The target was integrase from Sordariomycetes, possibly a single domain of the protein.

Target sequence: MAKKHNKKLAIVRQWNQYIQDGALENWQRLLKDLGLEGEFRSKNQCRKALKKIWVNIYDFLEAVKVGKPVPRFKTEAELSHYTLRTDRVFPKKHITKGSPLANLMAHIVG

Starting nanobody, numbered sequentially along the chain: QVQLVESGGGLVQVGGSLRLSCVVSGSFNPFATMGWYRQAPGKRREMVADITYEGSTKYAGSVKGRFTISRDNAKKTSYLQMNNVKPEDTGVYYCRLKGFDVYWGQGTQVTVSS

Modelled complex:
């Protein structure tokens, strides 16, 4: 089993632990951890806010572990280039439809 | 709406042992570092022990070798095992959760009597 494969399985487990049951309060925590201000009273409001957020999921989870601000990219193209250049791509087959991750990952491959 | 609830405080004799527990509830960062701090009357709150999600620990020099911090991630709980307690260990012990935000419990009193 390659070290790269084990790292990708670990990131899937970490994301699942982070988002827990995917209830509204966990979406709200995600937005707060991303540094988004405002009241988000529904998942739909959360999804709308996430449309403009260009963040690498590996970088995000690393920042969460140490409690440091997560870097955001200015454009989808910059995020995509960074993600592919560093090979820090979240495995698409593990993205649950309708989850916050689906919204964040829509920005990388198109 | 993160809540940290300490338990296990009380009176303990010099040289004795006591185990503190802290249960975390609500929507919180599960990868956050859990810790224990203490404050004696007239003194600043000081770090006692920290434990990362992965299990790495740090201890204040005054408790090293006597206290052990542990965590049960499934139970969302941290523990502070206090052995060979001394009068200077007397104080209010606070559970801390640190990720992007810092959360504190209400504290539990530990009193070491001779």
């Amino acid at each position: 089993m390659a070290k790269k494969h084990n790292k990708k399985l670990a990131i899937v487990r970490q994301w699942n632990q982070y988002i827990q049951d995917g209830a509204l309060e966990n979406w709200q925590r995600l937005l707060k951890d991303l540094g988004l201000e405002g009241e988000f009273r529904s998942k739909n409001q959360c999804r709308k806010a996430l449309k403009k957020i260009w963040v690498n999921i590996y970088d995000f989870l690393e920042a969460v572990k140490v409690g440091k601000p997560v870097p955001r990219f200015k454009t989808e193209a910059e995020l995509s280039h960074y993600t592919l250049r560093t090979d820090r791509v979240f495995p698409k087959k593990h993205i649950t439809k309708g989850s916050p991750l689906a919204n964040l990952m829509a920005h990388i491959v198109g | 709406q993160v809540q940290l609830v300490e338990s296990g405080g009380g009176l303990v004799q010099v040289g004795g042992s006591l185990r503190l527990s802290c249960v975390v509830s609500g929507s919180f960062n599960p990868f956050a570092t859990m810790g224990w701090y203490r404050q004696a009357p007239g003194k600043r709150r000081e770090m006692v022990a920290d434990i990362t999600y992965e299990g790495s620990t740090k201890y204040a020099g005054s408790v090293k070798g006597r206290f052990t911090i542990s965590r049960d991630n499934a139970k969302k709980t941290s523990y502070l095992q206090m052995n060979n307690v001394k009068p200077e260990d007397t104080g209010v012990y606070y559970c801390r959760l640190k990720g992007f935000d810092v959360y504190w419990g209400q504290g539990t009193q530990v009193t070491v009597s001779s």

All structures and effects on binding were computed, and none was tested by experiment.

## Trial 1: F100L

In the binder's CDR3, F100L was predicted to be tolerated. Phe100 had packed against the target's Asp33, Ala63, Val64, Gly67 and Lys68. The smaller leucine let go of Ala63 and Val64 but kept the rest, suggesting that an aromatic ring was dispensable here. The starting design remained the reference, the best so far.

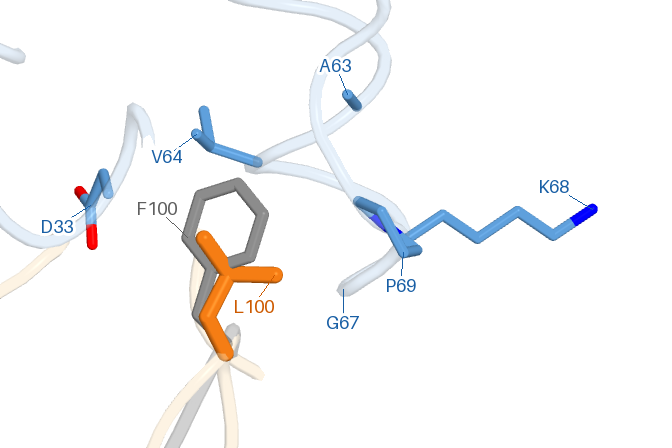
F100L (old side chain gray, new orange) beside target residues Asp33, Ala63, Val64 and Gly67 to Pro69 (blue). These views use one predicted model apiece and draw its polar contacts as dashes; the text goes by what most predictions agree on, which may be fewer bonds.

## Trial 2: K98R

K98R, also in CDR3, left predicted affinity essentially unchanged. Neither lysine nor arginine made steady contact with the target, and the positive charge was conserved. Binder Phe100 lost its packing on target Ala63 at no evident cost. The substitution was not kept.

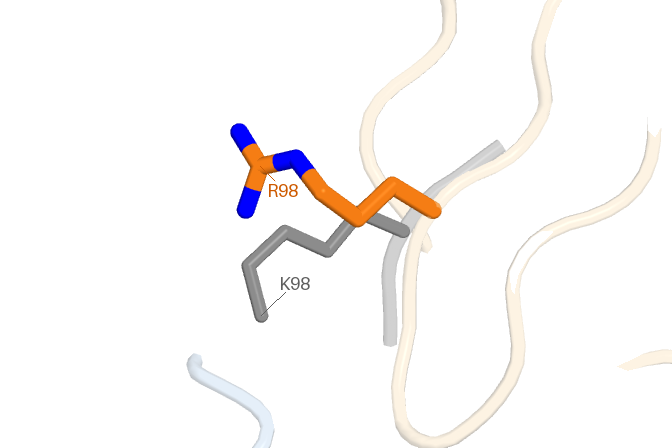
K98R, with no target residue near enough to be drawn.

## Trial 3: F100H

F100H was predicted to be damaging and was discarded. With a smaller, more polar ring replacing the phenylalanine that lay against the target's Val64 and Gly67, the complex could not be modeled confidently, so the cause remained uncertain.

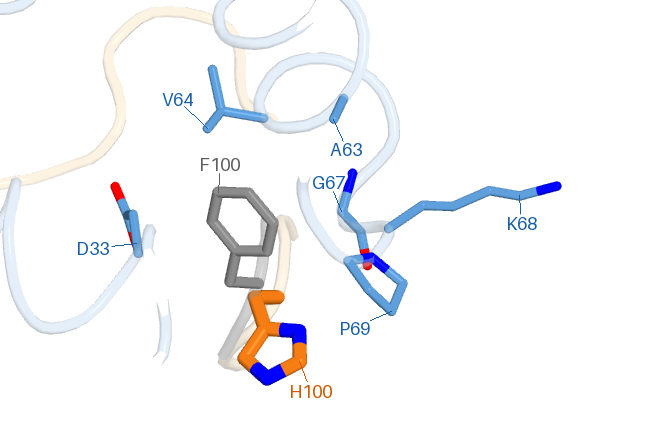
F100H with target residues Asp33, Ala63, Val64 and Gly67 to Pro69.

## Trial 4: F28L

In CDR1, F28L brought a predicted loss. Phe28 had hydrogen-bonded to target Gln20 through its backbone, which leucine could in principle also do. The variant had no reliable placement on the target, leaving the loss unexplained, and the reference stood.

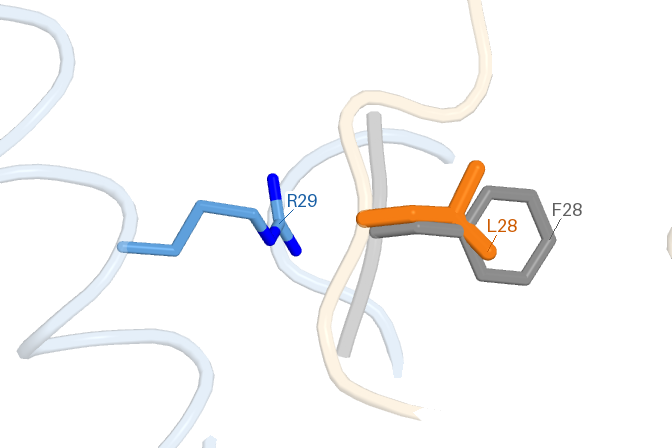
F28L beside target Arg29.

## Trial 5: F100D

F100D was predicted to be harmless, though it offered no advantage and was not adopted. Aspartate gave up the ring's packing and put a negative charge near the target's Asp33, and the salt bridge from binder Asp101 to target Lys32 disappeared. Elsewhere, binder Phe31 traded target Gln17 for Leu61, while binder Pro30 and Tyr53 gained packing on Gln17 and Gln14, respectively. This rearrangement may have offset the losses.

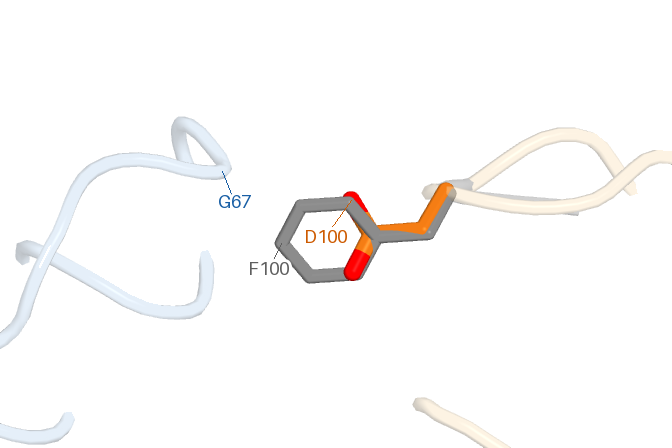
F100D near target Gly67, with the old binder superimposed on the new pose.

## Trial 6: F31L

F31L, in CDR1, produced a large predicted gain. Phe31 had packed on the target's helical residues Gln14, Gln17, Tyr18 and Lys65. Leucine kept Gln14 and Lys65 and reached Leu61, a natural hydrophobic partner. Its binder neighbors took up the vacated contacts, Asn29 on Tyr18 and Pro30 on Gln17, and binder Tyr53 added Gln14, although Phe100 lost target Ala63. The smaller side chain probably let the surrounding loops settle more snugly. This design became the reference.

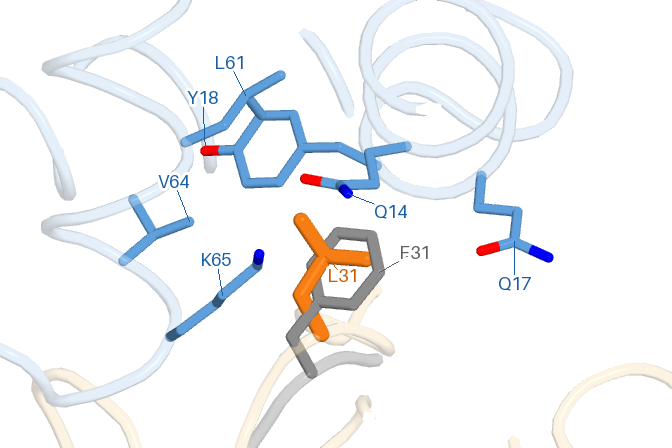
F31L among target residues Gln14, Gln17, Tyr18, Leu61, Val64 and Lys65.

## Trial 7: K98R

With Leu31 in place, predicted affinity fell on retesting K98R. Lys98 had only grazed the target's Lys65 and Val66, and arginine grazed Lys65 alone. Such marginal contacts did not readily explain the decline, and Lys98 was retained.

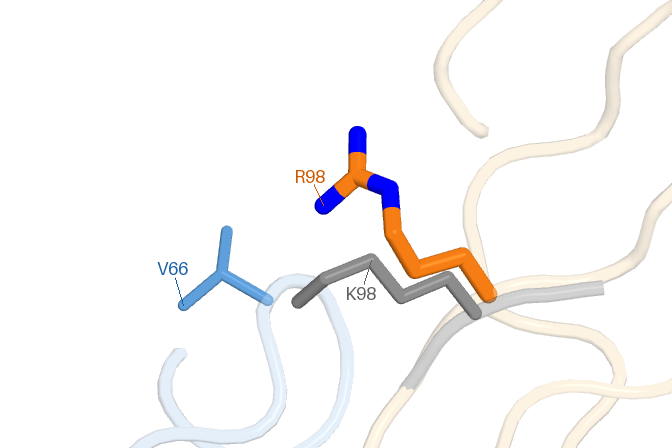
K98R beside target Val66.

## Trial 8: F100L

Repeated on the Leu31 reference, F100L was predicted to be harmful. Leucine touched the same target residues as phenylalanine: Asp33, Val64, Gly67 and Lys68. However, binder Asp101 came close to the like-charged Asp33, and binder Leu31 and Glu54 lost their packing on target Leu61 and Lys65, respectively. The cost may therefore have arisen away from the substitution, which would help explain its different effect in the starting design. Phe100 stayed.

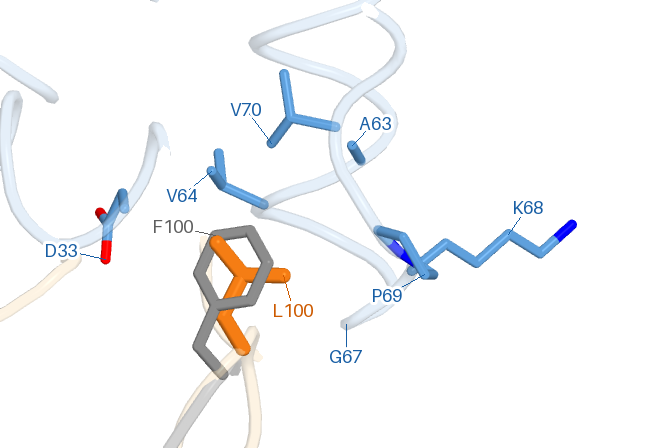
F100L with target residues Asp33, Ala63, Val64 and Gly67 to Val70.

## Trial 9: E54Q

E54Q, in CDR2, caused a large predicted loss and was rejected. Glu54 had both packed against target Lys65 and formed a salt bridge with it, whereas glutamine hardly reached that residue. Because the two side chains are almost the same size and shape, the comparison pointed to the negative charge as the important feature.

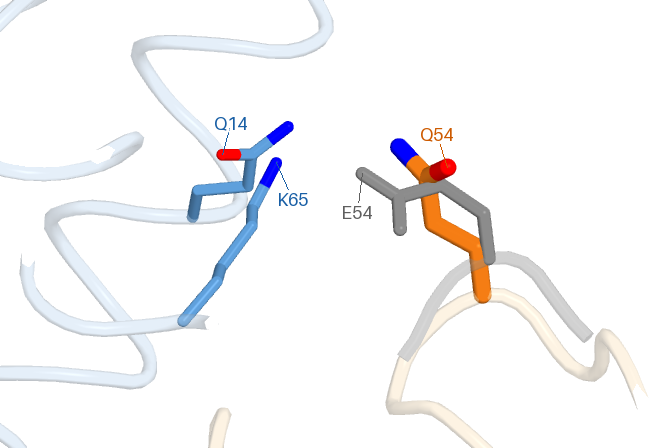
E54Q beside target Gln14 and Lys65.

## Trial 10: L31I

L31I was predicted to be severely damaging. Isoleucine kept the target's Leu61 and Lys65 but exchanged Gln14 for Tyr18 and Val64. Binder Thr33 gained hydrogen bonds to the target Lys65 backbone, and binder Phe100 reached Val70. Against this, binder Ser27 lost its hydrogen bonds to target Glu25 and Arg29, and binder Asn29 no longer packed on Val64. Isoleucine branches closer to the backbone than leucine, which may have shifted CDR1 unfavorably. The reference kept Leu31.

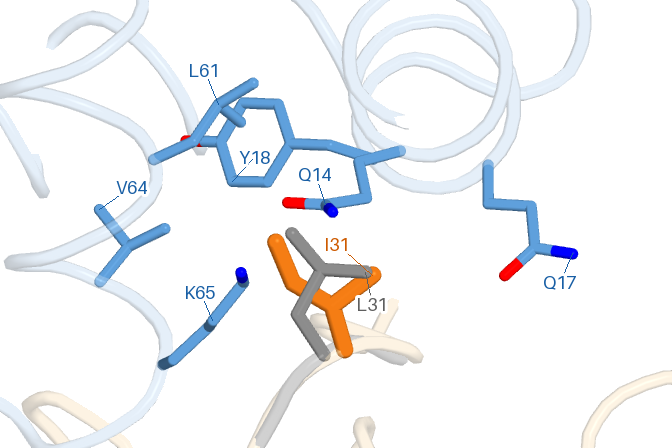
L31I among target residues Gln14, Gln17, Tyr18, Leu61, Val64 and Lys65.

## Trial 11: F28L

On the Leu31 reference, F28L was predicted to be advantageous. The backbone at position 28 kept its hydrogen bond to target Gln20 but lost the one to Arg29. Binder Ser27 now bonded to Arg29 through its backbone, giving up its earlier hydrogen bonds to Glu25, Asn26 and Arg29. Binder Asn29 gained packing on Arg29, and Leu31 on target Tyr18.

The benefit thus seemed to come from a reseating of CDR1. Since the same substitution had been unfavorable alongside Phe31, its value evidently depended on position 31. The design with both leucines became the reference.

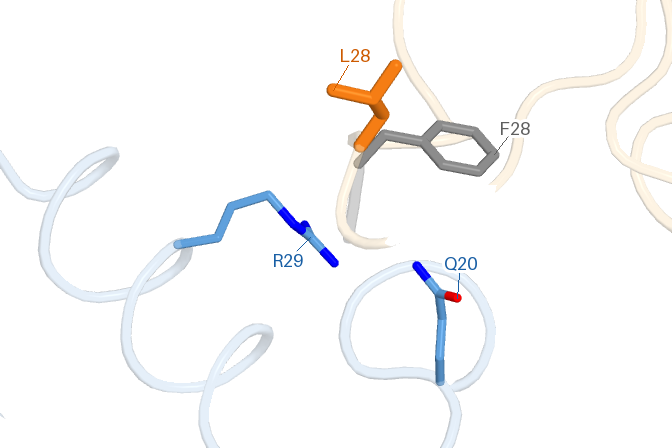
F28L beside target Gln20 and Arg29.

## Trial 12: L28E

Predicted affinity fell sharply with L28E, which was not carried forward. Leu28 had bonded to target Gln20 through its backbone, but no dependable pose emerged for the glutamate variant. A charged side chain may have suited this part of CDR1 poorly, even with the target's positive Arg29 nearby.

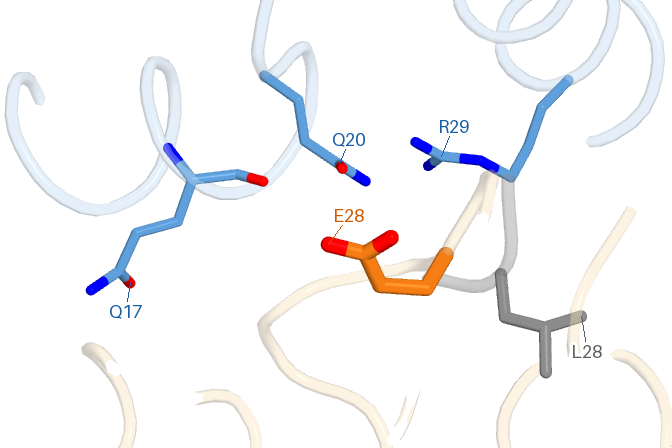
L28E with target Gln17, Gln20 and Arg29, the variant superimposed on the earlier design's pose.

## Trial 13: G26I

Another CDR1 substitution, G26I, was predicted to be very harmful. Gly26 had only brushed target Gln20, whereas isoleucine packed on Lys68. Binder Ser27 and Asn29 both lost their hold on target Arg29, and binder Leu31 left Gln14. Glycine permits backbone angles that a bulky, branched residue resists, so the loop may have been forced out of position. Gly26 was retained.

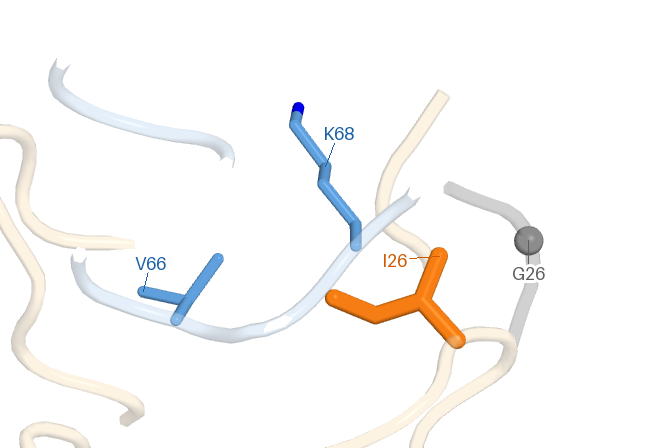
G26I near target Val66 and Lys68, with the old binder superimposed on the new pose.

## Trial 14: F100M

F100M gave neither a predicted gain nor a loss, and the reference was unchanged. Flexible and nonpolar, methionine reproduced the phenylalanine's packing on the target's Asp33, Val64, Gly67 and Lys68. Binder Pro30 gained contact with target Gln17, while binder Asp101 approached Asp33. That pairing of like charges, also seen in trial 8, was apparently not enough by itself to lower predicted affinity.

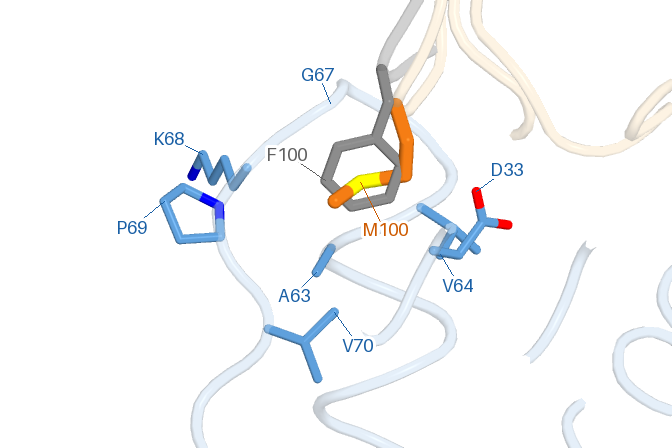
F100M with target residues Asp33, Ala63, Val64 and Gly67 to Val70.

## Trial 15: Y53H

A large predicted loss followed Y53H in CDR2, so tyrosine was kept. Tyr53 had packed on the target's Gln14, Gln17 and Lys65 and hydrogen-bonded to Gln17. The shorter histidine may have been unable to fill both roles, although its complex was modeled too uncertainly to show this.

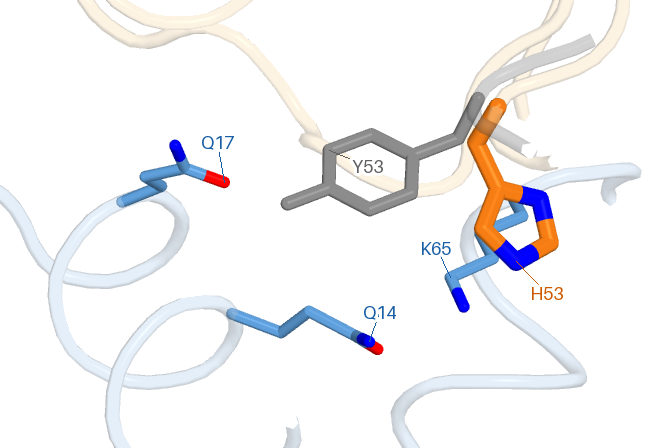
Y53H with target Gln14, Gln17 and Lys65, the variant superimposed on the earlier design's pose.

## Trial 16: F100W

F100W was predicted to be strongly damaging. Tryptophan kept the target's Gly67 and Lys68 and reached Pro69, but abandoned Asp33 and Val64. The backbone-to-backbone hydrogen bond between binder Thr33 and target Lys65 also broke. The larger ring probably did not fit where phenylalanine had sat, and the substitution was discarded.

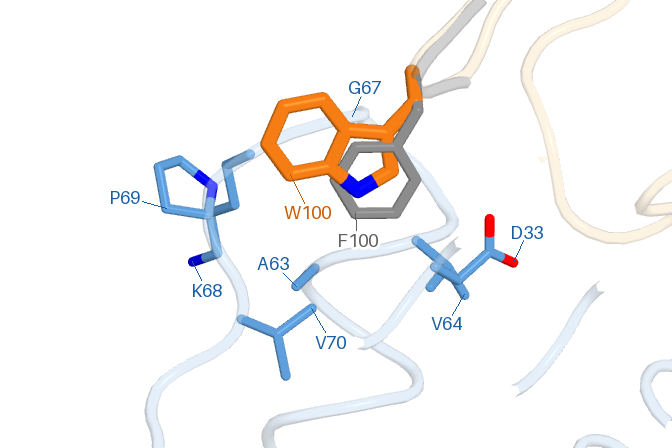
F100W with target residues Asp33, Ala63, Val64 and Gly67 to Val70.

## Final design and target preferences

The best design combined F31L and F28L. Its predicted affinity was far above that of the starting nanobody, and its interface was modeled with moderate confidence.

Final sequence: QVQLVESGGGLVQVGGSLRLSCVVSGSLNPLATMGWYRQAPGKRREMVADITYEGSTKYAGSVKGRFTISRDNAKKTSYLQMNNVKPEDTGVYYCRLKGFDVYWGQGTQVTVSS

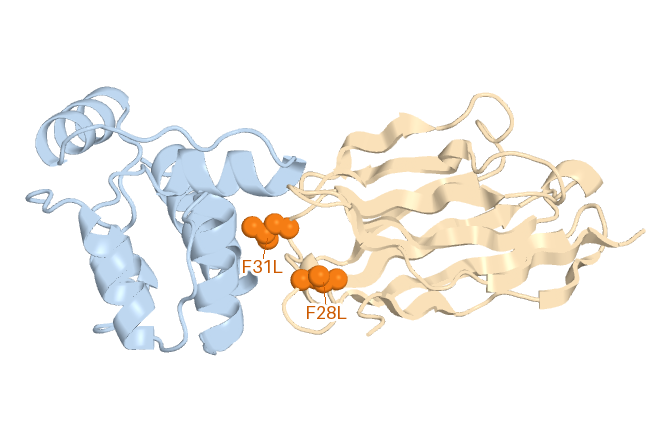
The final complex, with the target pale blue, the binder pale orange and the side chains that differ from the start as orange spheres.

In CDR1, the predictions favored leucine over phenylalanine or isoleucine at position 31, where it finally lay against the target's Gln14, Gln17 and Tyr18. They favored leucine at 28 only once Leu31 was present, and disfavored glutamate at 28 and isoleucine in place of Gly26. The loop was also anchored by hydrogen bonds from binder Ser27, Leu28, Asn29 and Thr33 to target Arg29, Gln20, Val64 and Lys65, respectively, each involving backbone atoms.

In CDR2, the models favored Tyr53, which both packed and hydrogen-bonded at target Gln17, and a negative charge at 54 to pair with target Lys65. Histidine and glutamine, respectively, were poor replacements.

In CDR3, the predictions supported Lys98, and phenylalanine or methionine at 100 against the target's Asp33, Val64, Gly67 and Lys68, next to the salt bridge from binder Asp101 to target Lys32. Histidine and especially tryptophan were disfavored at 100. Leucine there was tolerated only in the starting design, as was aspartate in its single trial, so a substitution that appears harmless in one background needs checking again after the interface changes.